The binder covered one face of the molybdopterin synthase sulfur carrier subunit from a Gammaproteobacteria bacterium, a surface of strands and loops with exposed hydrophobic side chains and charged residues around them. The starting design, a 65-residue minibinder, laid two helices across it. All structures and binding outcomes here were predicted by computation, and none was measured.

Target sequence: MTASSMTVQVKFFASLRETLGTSQISLTVPFESTVDMLLEKIQETYGRDNPLIDIRNVRVAVNQQIVEFDEAIRQDDEIAIFPPITGG

Starting binder: TRREAIREILEELQKEYRRLAQELDKSKKGSKSGDDGDDAEITLEILRDMREMIAALAKQLEEED

Predicted complex (target, then binder):
Amino acid sequence: MTASSMTVQVKFFASLRETLGTSQISLTVPFESTVDMLLEKIQETYGRDNPLIDIRNVRVAVNQQIVEFDEAIRQDDEIAIFPPITGG
Amino acid sequence: TRREAIREILEELQKEYRRLAQELDKSKKGSKSGDDGDDAEITLEILRDMREMIAALAKQLEEED
Repeated sequence: MTASSMTVQVKFFASLRETLGTSQISLTVPFESTVDMLLEKIQETYGRDNPLIDIRNVRVAVNQQIVEFDEAIRQDDEIAIFPPITGG
Repeated sequence: TRREAIREILEELQKEYRRLAQELDKSKKGSKSGDDGDDAEITLEILRDMREMIAALAKQLEEED
């Protein structure tokens, strides 16, 4: 059984902070998770009441760098999530 | 483009930063109650996080030139 997991800090910016009612959460995800899997976890946890958290429409930064959803996450990474940008 | 996406996020953060900072400043001048102390500290933490992200994104735009 390999059930290693890690904890990451997720910060919500701009309108997401207001929609969710919080600016930061701690999430536990499986070891070797990607950004995509993290967003899925957030969607499952918060998305029933918050349709603005659509995994396809947010932007994500890892350690203050904008990344793609297939980016691997490591222990102690800082994850920032931004709402979708209108117009684009 | 990635550069355009970063610029759009940066502009949005700067607008939200100014708006939130102005609301915090008005709250401090209009009230000195103890209830505002906890909300103000949370807001200051949010502003600090936004300022750090703004600086990081601005640096990324400059480095791509």

## Variant 1: positions 16, 52 and 60

The first mutations were E to T at position 16, E to R at 52 and Q to D at 60. Binder E16 had rested on target A14, E52 had grazed target Q64, and Q60 had hydrogen-bonded to that residue's backbone. The variant ranked far worse than the start. It had no reliable pose, though aspartate may have been too short to keep the backbone bond.

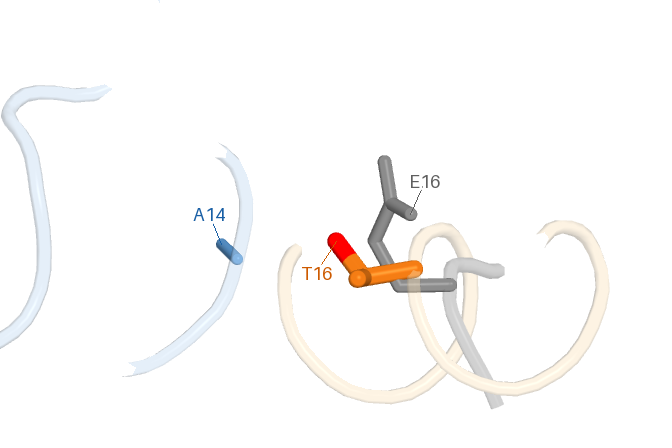
E to T at position 16 near target A14, with the old side chain gray, the new one orange and target residues blue. The close-ups each come from a single predicted structure, whose polar contacts are dashed; a bond that most other predictions lack is treated as absent in the text.

## Variant 2: positions 8, 13 and 49

Next came E to Y at position 8, L to Y at 13 and D to E at 49. The originals had touched target I85, F13 and F82, and K11, respectively. Predicted binding was far worse, with no dependable placement. Tyrosine at 13 may have crowded the target's phenylalanines.

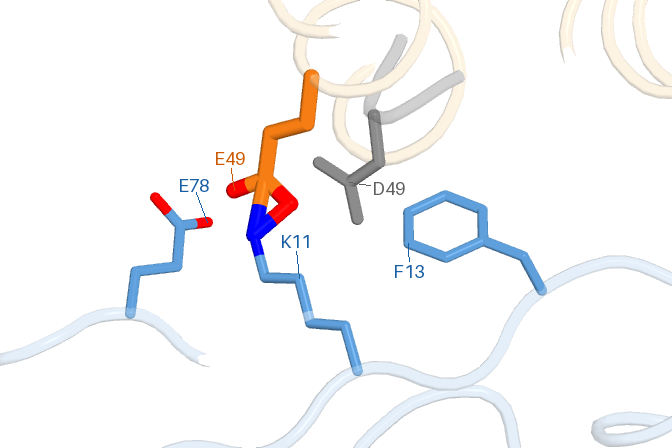
D to E at position 49, with target K11, F13 and E78.

## Variant 3: positions 50, 56 and 57

M to R at position 50, A to D at 56 and L to E at 57 replaced residues lying against target F13, Q64 and I66. This too ranked far worse than the start. No convincing complex emerged, plausibly because charges are costly to bury where nonpolar side chains had fitted.

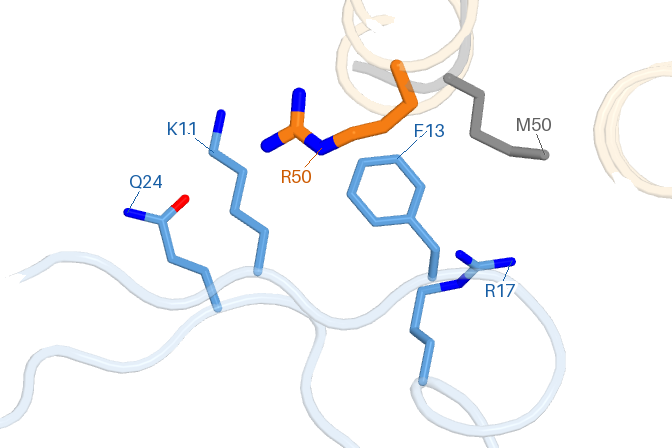
M to R at position 50, overlaid on the earlier pose, with target K11, F13, R17 and Q24.

## Variant 4: positions 5, 53 and 57

This variant combined A to K at position 5, M to Y at 53 and L to F at 57. Binder A5 had brushed target R59, M53 had lain on target F13, Q64 and F82, and L57 on target I66. It was predicted to bind better and became the current lead.

The lysine formed a salt bridge with target E68. The tyrosine extended to target A80 and hydrogen-bonded to E78, while the phenylalanine added target F82. The rings probably filled the hydrophobic surface more completely, though credit could not be divided.

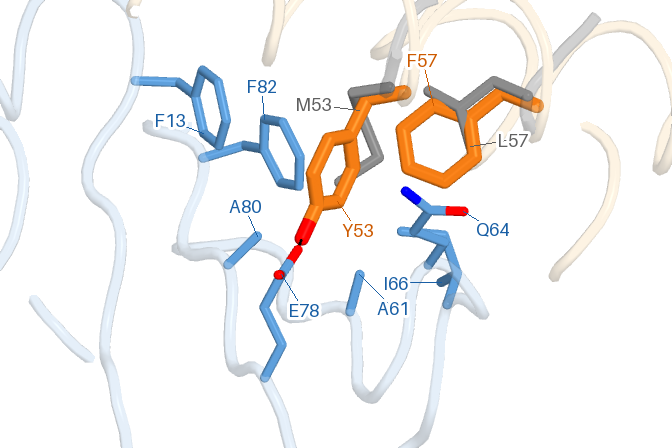
M to Y at position 53 and L to F at 57, with target F13, I66, E78 and F82.

## Variant 5: positions 13, 16 and 19

L to I at position 13 altered the contact with target F13 and F82, while E to V at 16 and R to Q at 19 replaced salt-bridge partners of target R17 and E18. The result ranked worse than the current lead. Its pose was uncertain, and either the missing charges or the altered branching at 13 could have been responsible.

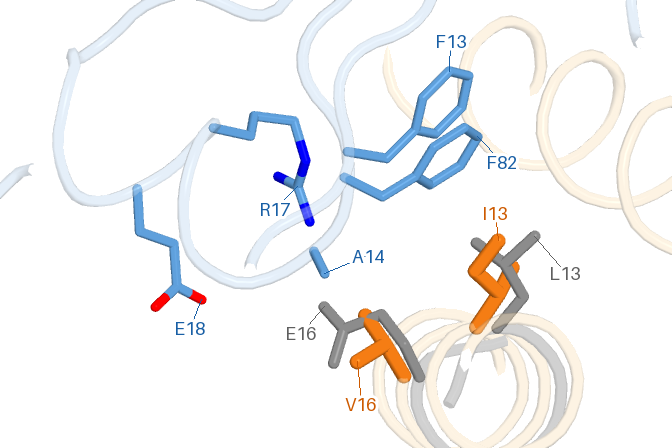
E to V at position 16 and L to I at 13, with target F13, R17, E18 and F82.

## Variant 6: positions 12 and 51

E to V at position 12 changed a residue resting on target I85, and R to A at 51 one with no lasting target contact. The ranking hardly moved, so neither was kept. The valine only skimmed target A14, P83 and I85.

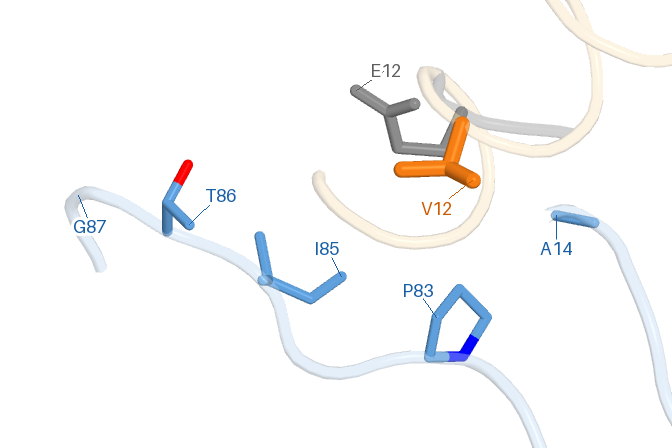
E to V at position 12, with target A14, P83 and I85.

## Variant 7: positions 12, 53 and 60

Here the mutations were E to I at position 12, beside target I85; Y to Q at 53, on target F13 and F82; and Q to H at 60, at the backbone of target Q64. The variant was predicted to bind far worse. No trustworthy pose remained, and losing the central ring was a likely contributor.

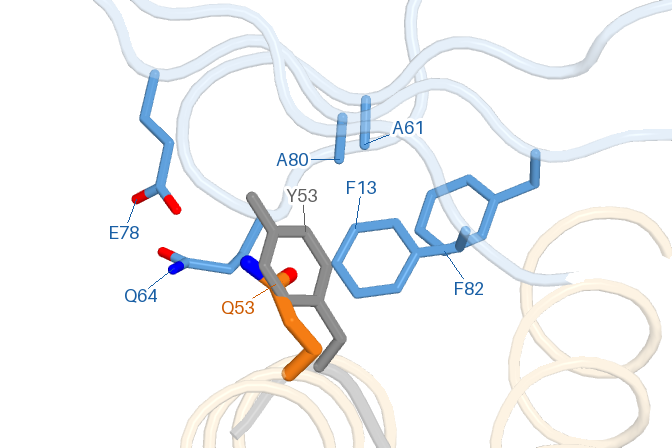
Y to Q at position 53, with target F13, E78 and F82.

## Variant 8: positions 16, 46 and 53

E to I at position 16 and I to V at 46 changed two neighbors of target R17, and Y to W at 53 replaced the hydrogen-bond partner of target E78. The combination ranked far worse, without a settled pose. Tryptophan may have been too bulky, but the acid at 16 was also gone.

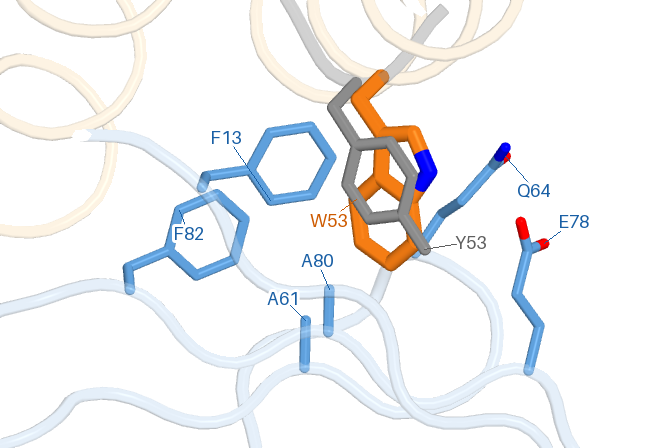
Y to W at position 53, with target F13, E78 and F82.

## Variant 9: positions 5, 53 and 56

K to G at position 5, Y to F at 53 and A to N at 56 replaced residues touching target E68, E78 and Q64, respectively. Predicted binding was worse. Phenylalanine preserved the ring's packing but not the hydrogen bond, glycine lost the salt bridge, and asparagine scarcely reached target Q64. Those polar links probably mattered, and glycine may also have loosened the helix.

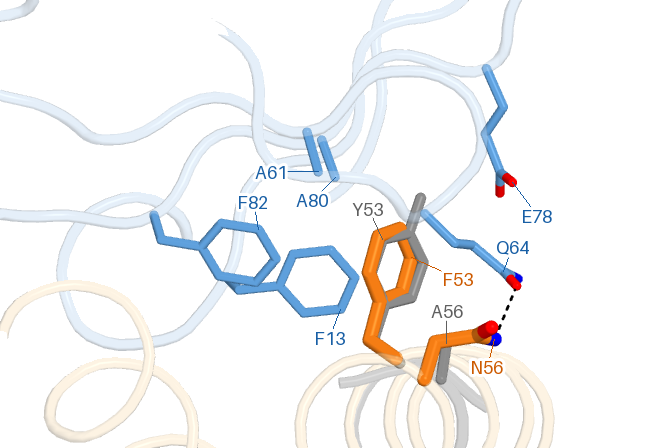
Y to F at position 53 and A to N at 56, with target F13, Q64 and E78.

## Variant 10: positions 12, 16 and 50

E to V at position 12 returned, with E to D at 16 and M to V at 50. The old residues had contacted target I85, A14 and R17, and F13, respectively. This variant ranked better and took over as the current lead.

The aspartate kept the salt bridge to target R17, gained a hydrogen bond to the A14 backbone and no longer sat near the like-charged E18. Binder V12 settled on target P83 and I85, and V50 stayed on target F13. Since V12 had done little earlier, the shorter acid was a plausible source of the gain, though not an isolated one.

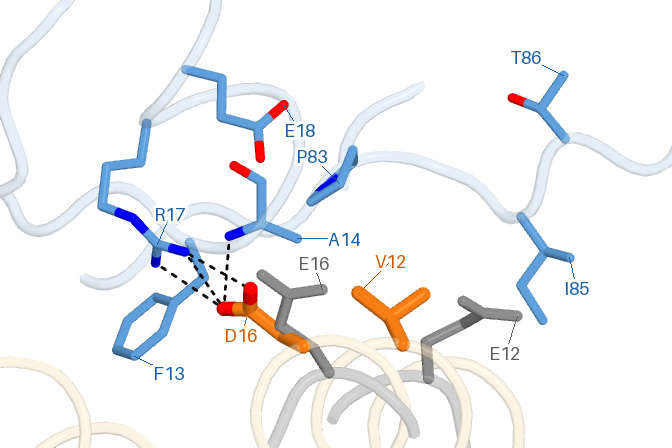
E to D at position 16 and E to V at 12, with target A14, R17, P83 and I85.

## Variant 11: positions 13 and 16

L to F at position 13, against target F13 and F82, was paired with D to Q at 16, against target A14 and R17. The pair ranked worse. Glutamine retained the backbone bond but lost the salt bridge. Binder Y53 also came off target F82, perhaps displaced by the larger side chain at 13.

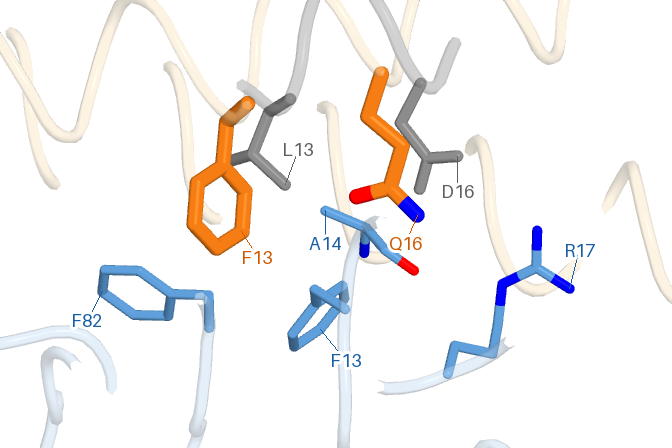
D to Q at position 16 and L to F at 13, with target F13, A14, R17 and F82.

## Variant 12: positions 9 and 64

I to V at position 9 trimmed a residue touching target R59, I66 and F82, while E to M at 64 lay outside the interface. The variant was predicted to bind better, and both were carried forward. Valine kept the same partners and binder Y53 regained its packing on target E78, differences too small to explain the gain clearly.

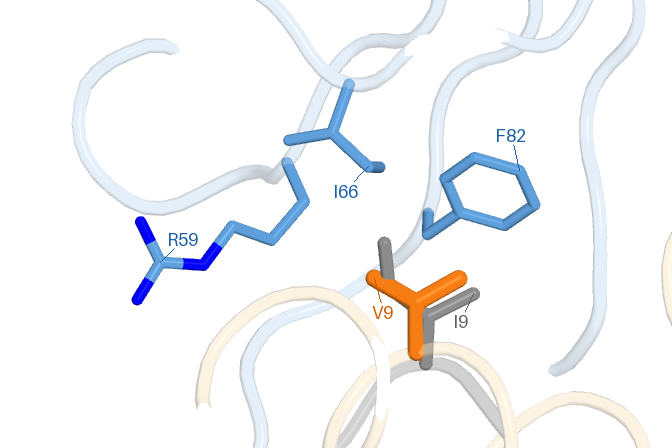
I to V at position 9, with target R59, I66 and F82.

## Variant 13: positions 15, 28 and 52

The mutations were K to R at position 15, K to L at 28 and E to R at 52. Neither lysine had held a target contact, and the glutamate had just grazed target Q64. A better ranking made this the current lead.

Binder R15 reached target I85 and the T86 backbone, while L28 remained uninvolved. Binder R52 formed a salt bridge with target E78, despite the nearby positive K11. The arginines probably helped by extending the rim, which suggested that variant 1 had suffered from its other mutations.

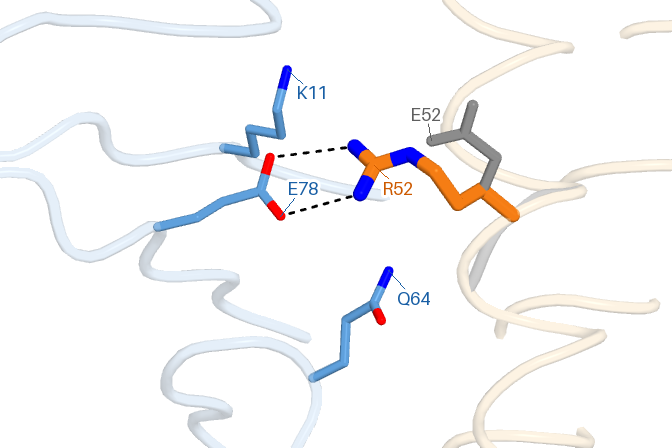
E to R at position 52, with target K11, Q64 and E78.

## Variant 14: positions 19 and 53

R to N at position 19 replaced the partner of target E18, and Y to N at 53 the ring on target F13 and F82. Binding was predicted to be worse. The salt bridge disappeared and binder N53 only brushed target F13 and Q64, likely leaving the center underfilled.

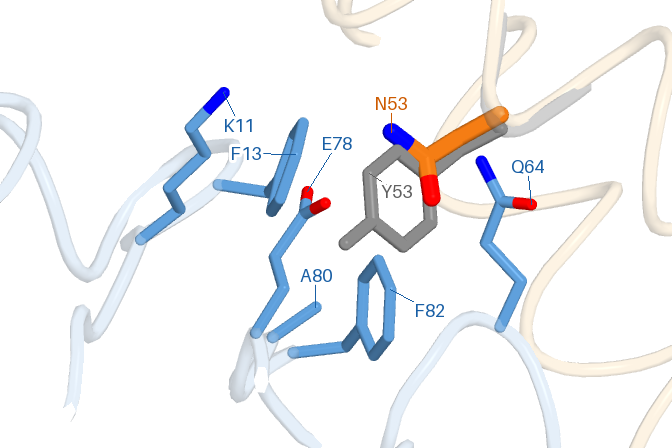
Y to N at position 53, with target F13, Q64, E78 and F82.

## Variant 15: positions 20 and 57

L to M at position 20, on target R17, accompanied F to W at 57, on target Q64, I66 and F82. The variant ranked far worse. Yet methionine kept its contact, and tryptophan added target A61 and a hydrogen bond to the Q64 backbone. The contacts did not explain the drop, although the larger ring may have fitted with strain.

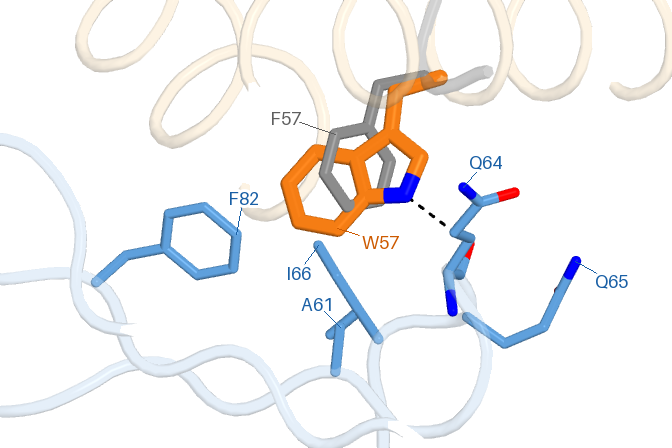
F to W at position 57, with target A61, Q64, I66 and F82.

## Variant 16: positions 2 and 57

R to S at position 2 replaced a residue hydrogen-bonded to target Q65 and the I66 backbone, and F to H at 57 changed the ring on target Q64, I66 and F82. Predicted binding was far worse. The binder shifted, serine lost the target, and histidine held only target I66. Together they seemed to unfasten this end of the interface.

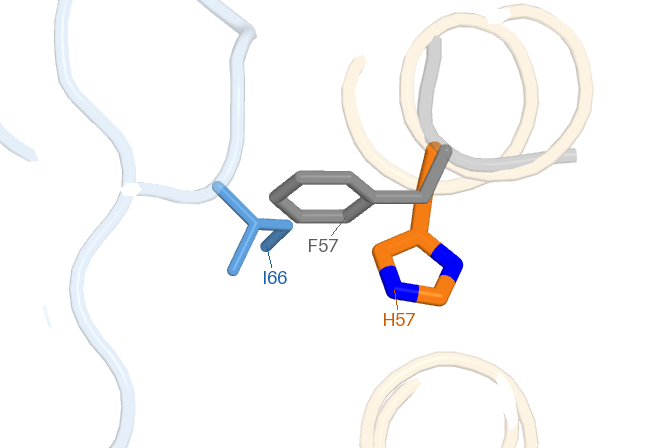
F to H at position 57 near target I66, with the old binder overlaid on the new pose.

## Variant 17: positions 19 and 49

R to S at position 19 and D to N at 49 neutralized the partners of target E18 and K11. The variant ranked about level with the current lead, which stayed. Both salt bridges were gone, suggesting that they contributed little and that position 53 had driven the loss in variant 14.

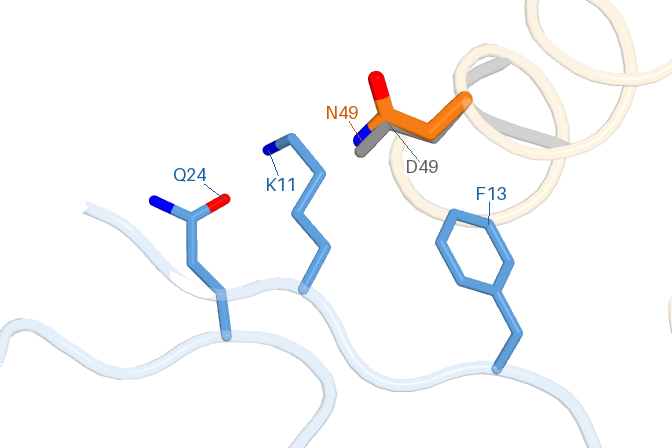
D to N at position 49, with target K11, F13 and Q24.

## Variant 18: positions 1 and 46

T to S at position 1 changed a residue with no steady contact, and I to N at 46 one lying on target R17 and S23. This ranked better, and both were kept. Asparagine touched only target R17. A polar residue may have suited this edge, but no new contact accounted for the gain.

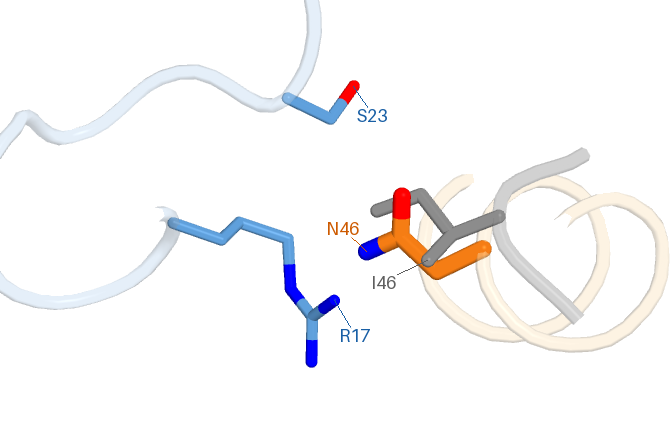
I to N at position 46, with target R17 and S23.

## Variant 19: positions 16, 53 and 57

D to W at position 16 replaced the partner of target A14 and R17, while Y to R at 53 and F to S at 57 replaced the rings around target F82. The variant was predicted to bind far worse. It had no credible pose, presumably because several anchors went at once.

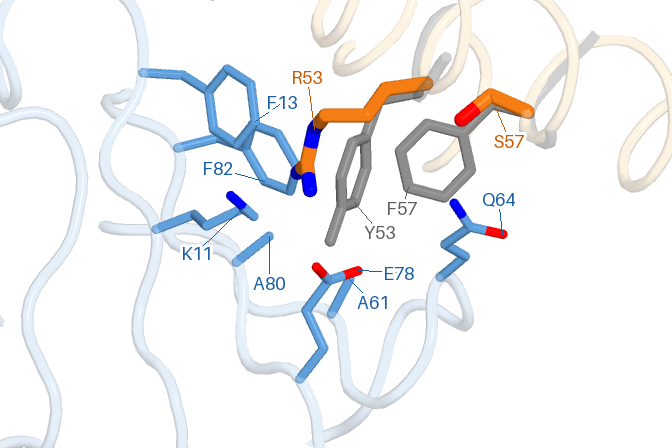
Y to R at position 53 and F to S at 57, overlaid on the earlier pose, with target F13, I66, E78 and F82.

## What the predictions favored

The best design was variant 18, which also carried the mutations of variants 4, 10, 12 and 13. It ranked far better than the start, with a confidently predicted interface.

Final binder: SRREKIREVLEVLQRDYRRLAQELDKSLKGSKSGDDGDDAEITLENLRDVRRYIAAFAKQLEEMD

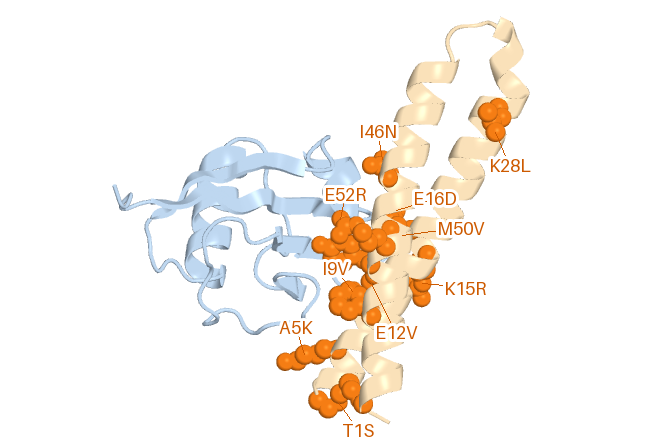
The final complex, with the target pale blue, the binder pale orange and side chains differing from the start as orange spheres.

The predictions favored a closely fitted hydrophobic center over target F13, I66 and F82: valines at binder positions 9 and 50, leucine at 13, phenylalanine at 57, and tyrosine at 53 with its hydroxyl reaching target E78. Around it, they favored aspartate at 16 for target A14 and R17, lysine at 5 for E68, arginine at 52 for E78, and R2 and Q60 of the binder for the backbone of the target's Q64 to I66 loop. The salt bridges from positions 19 and 49 appeared dispensable.

Because mutations came in groups, these preferences remained inferences. The predictions argued against charged or small polar residues in the center, tryptophan at 53 or 57, replacing leucine at 13, and giving up the acid at 16.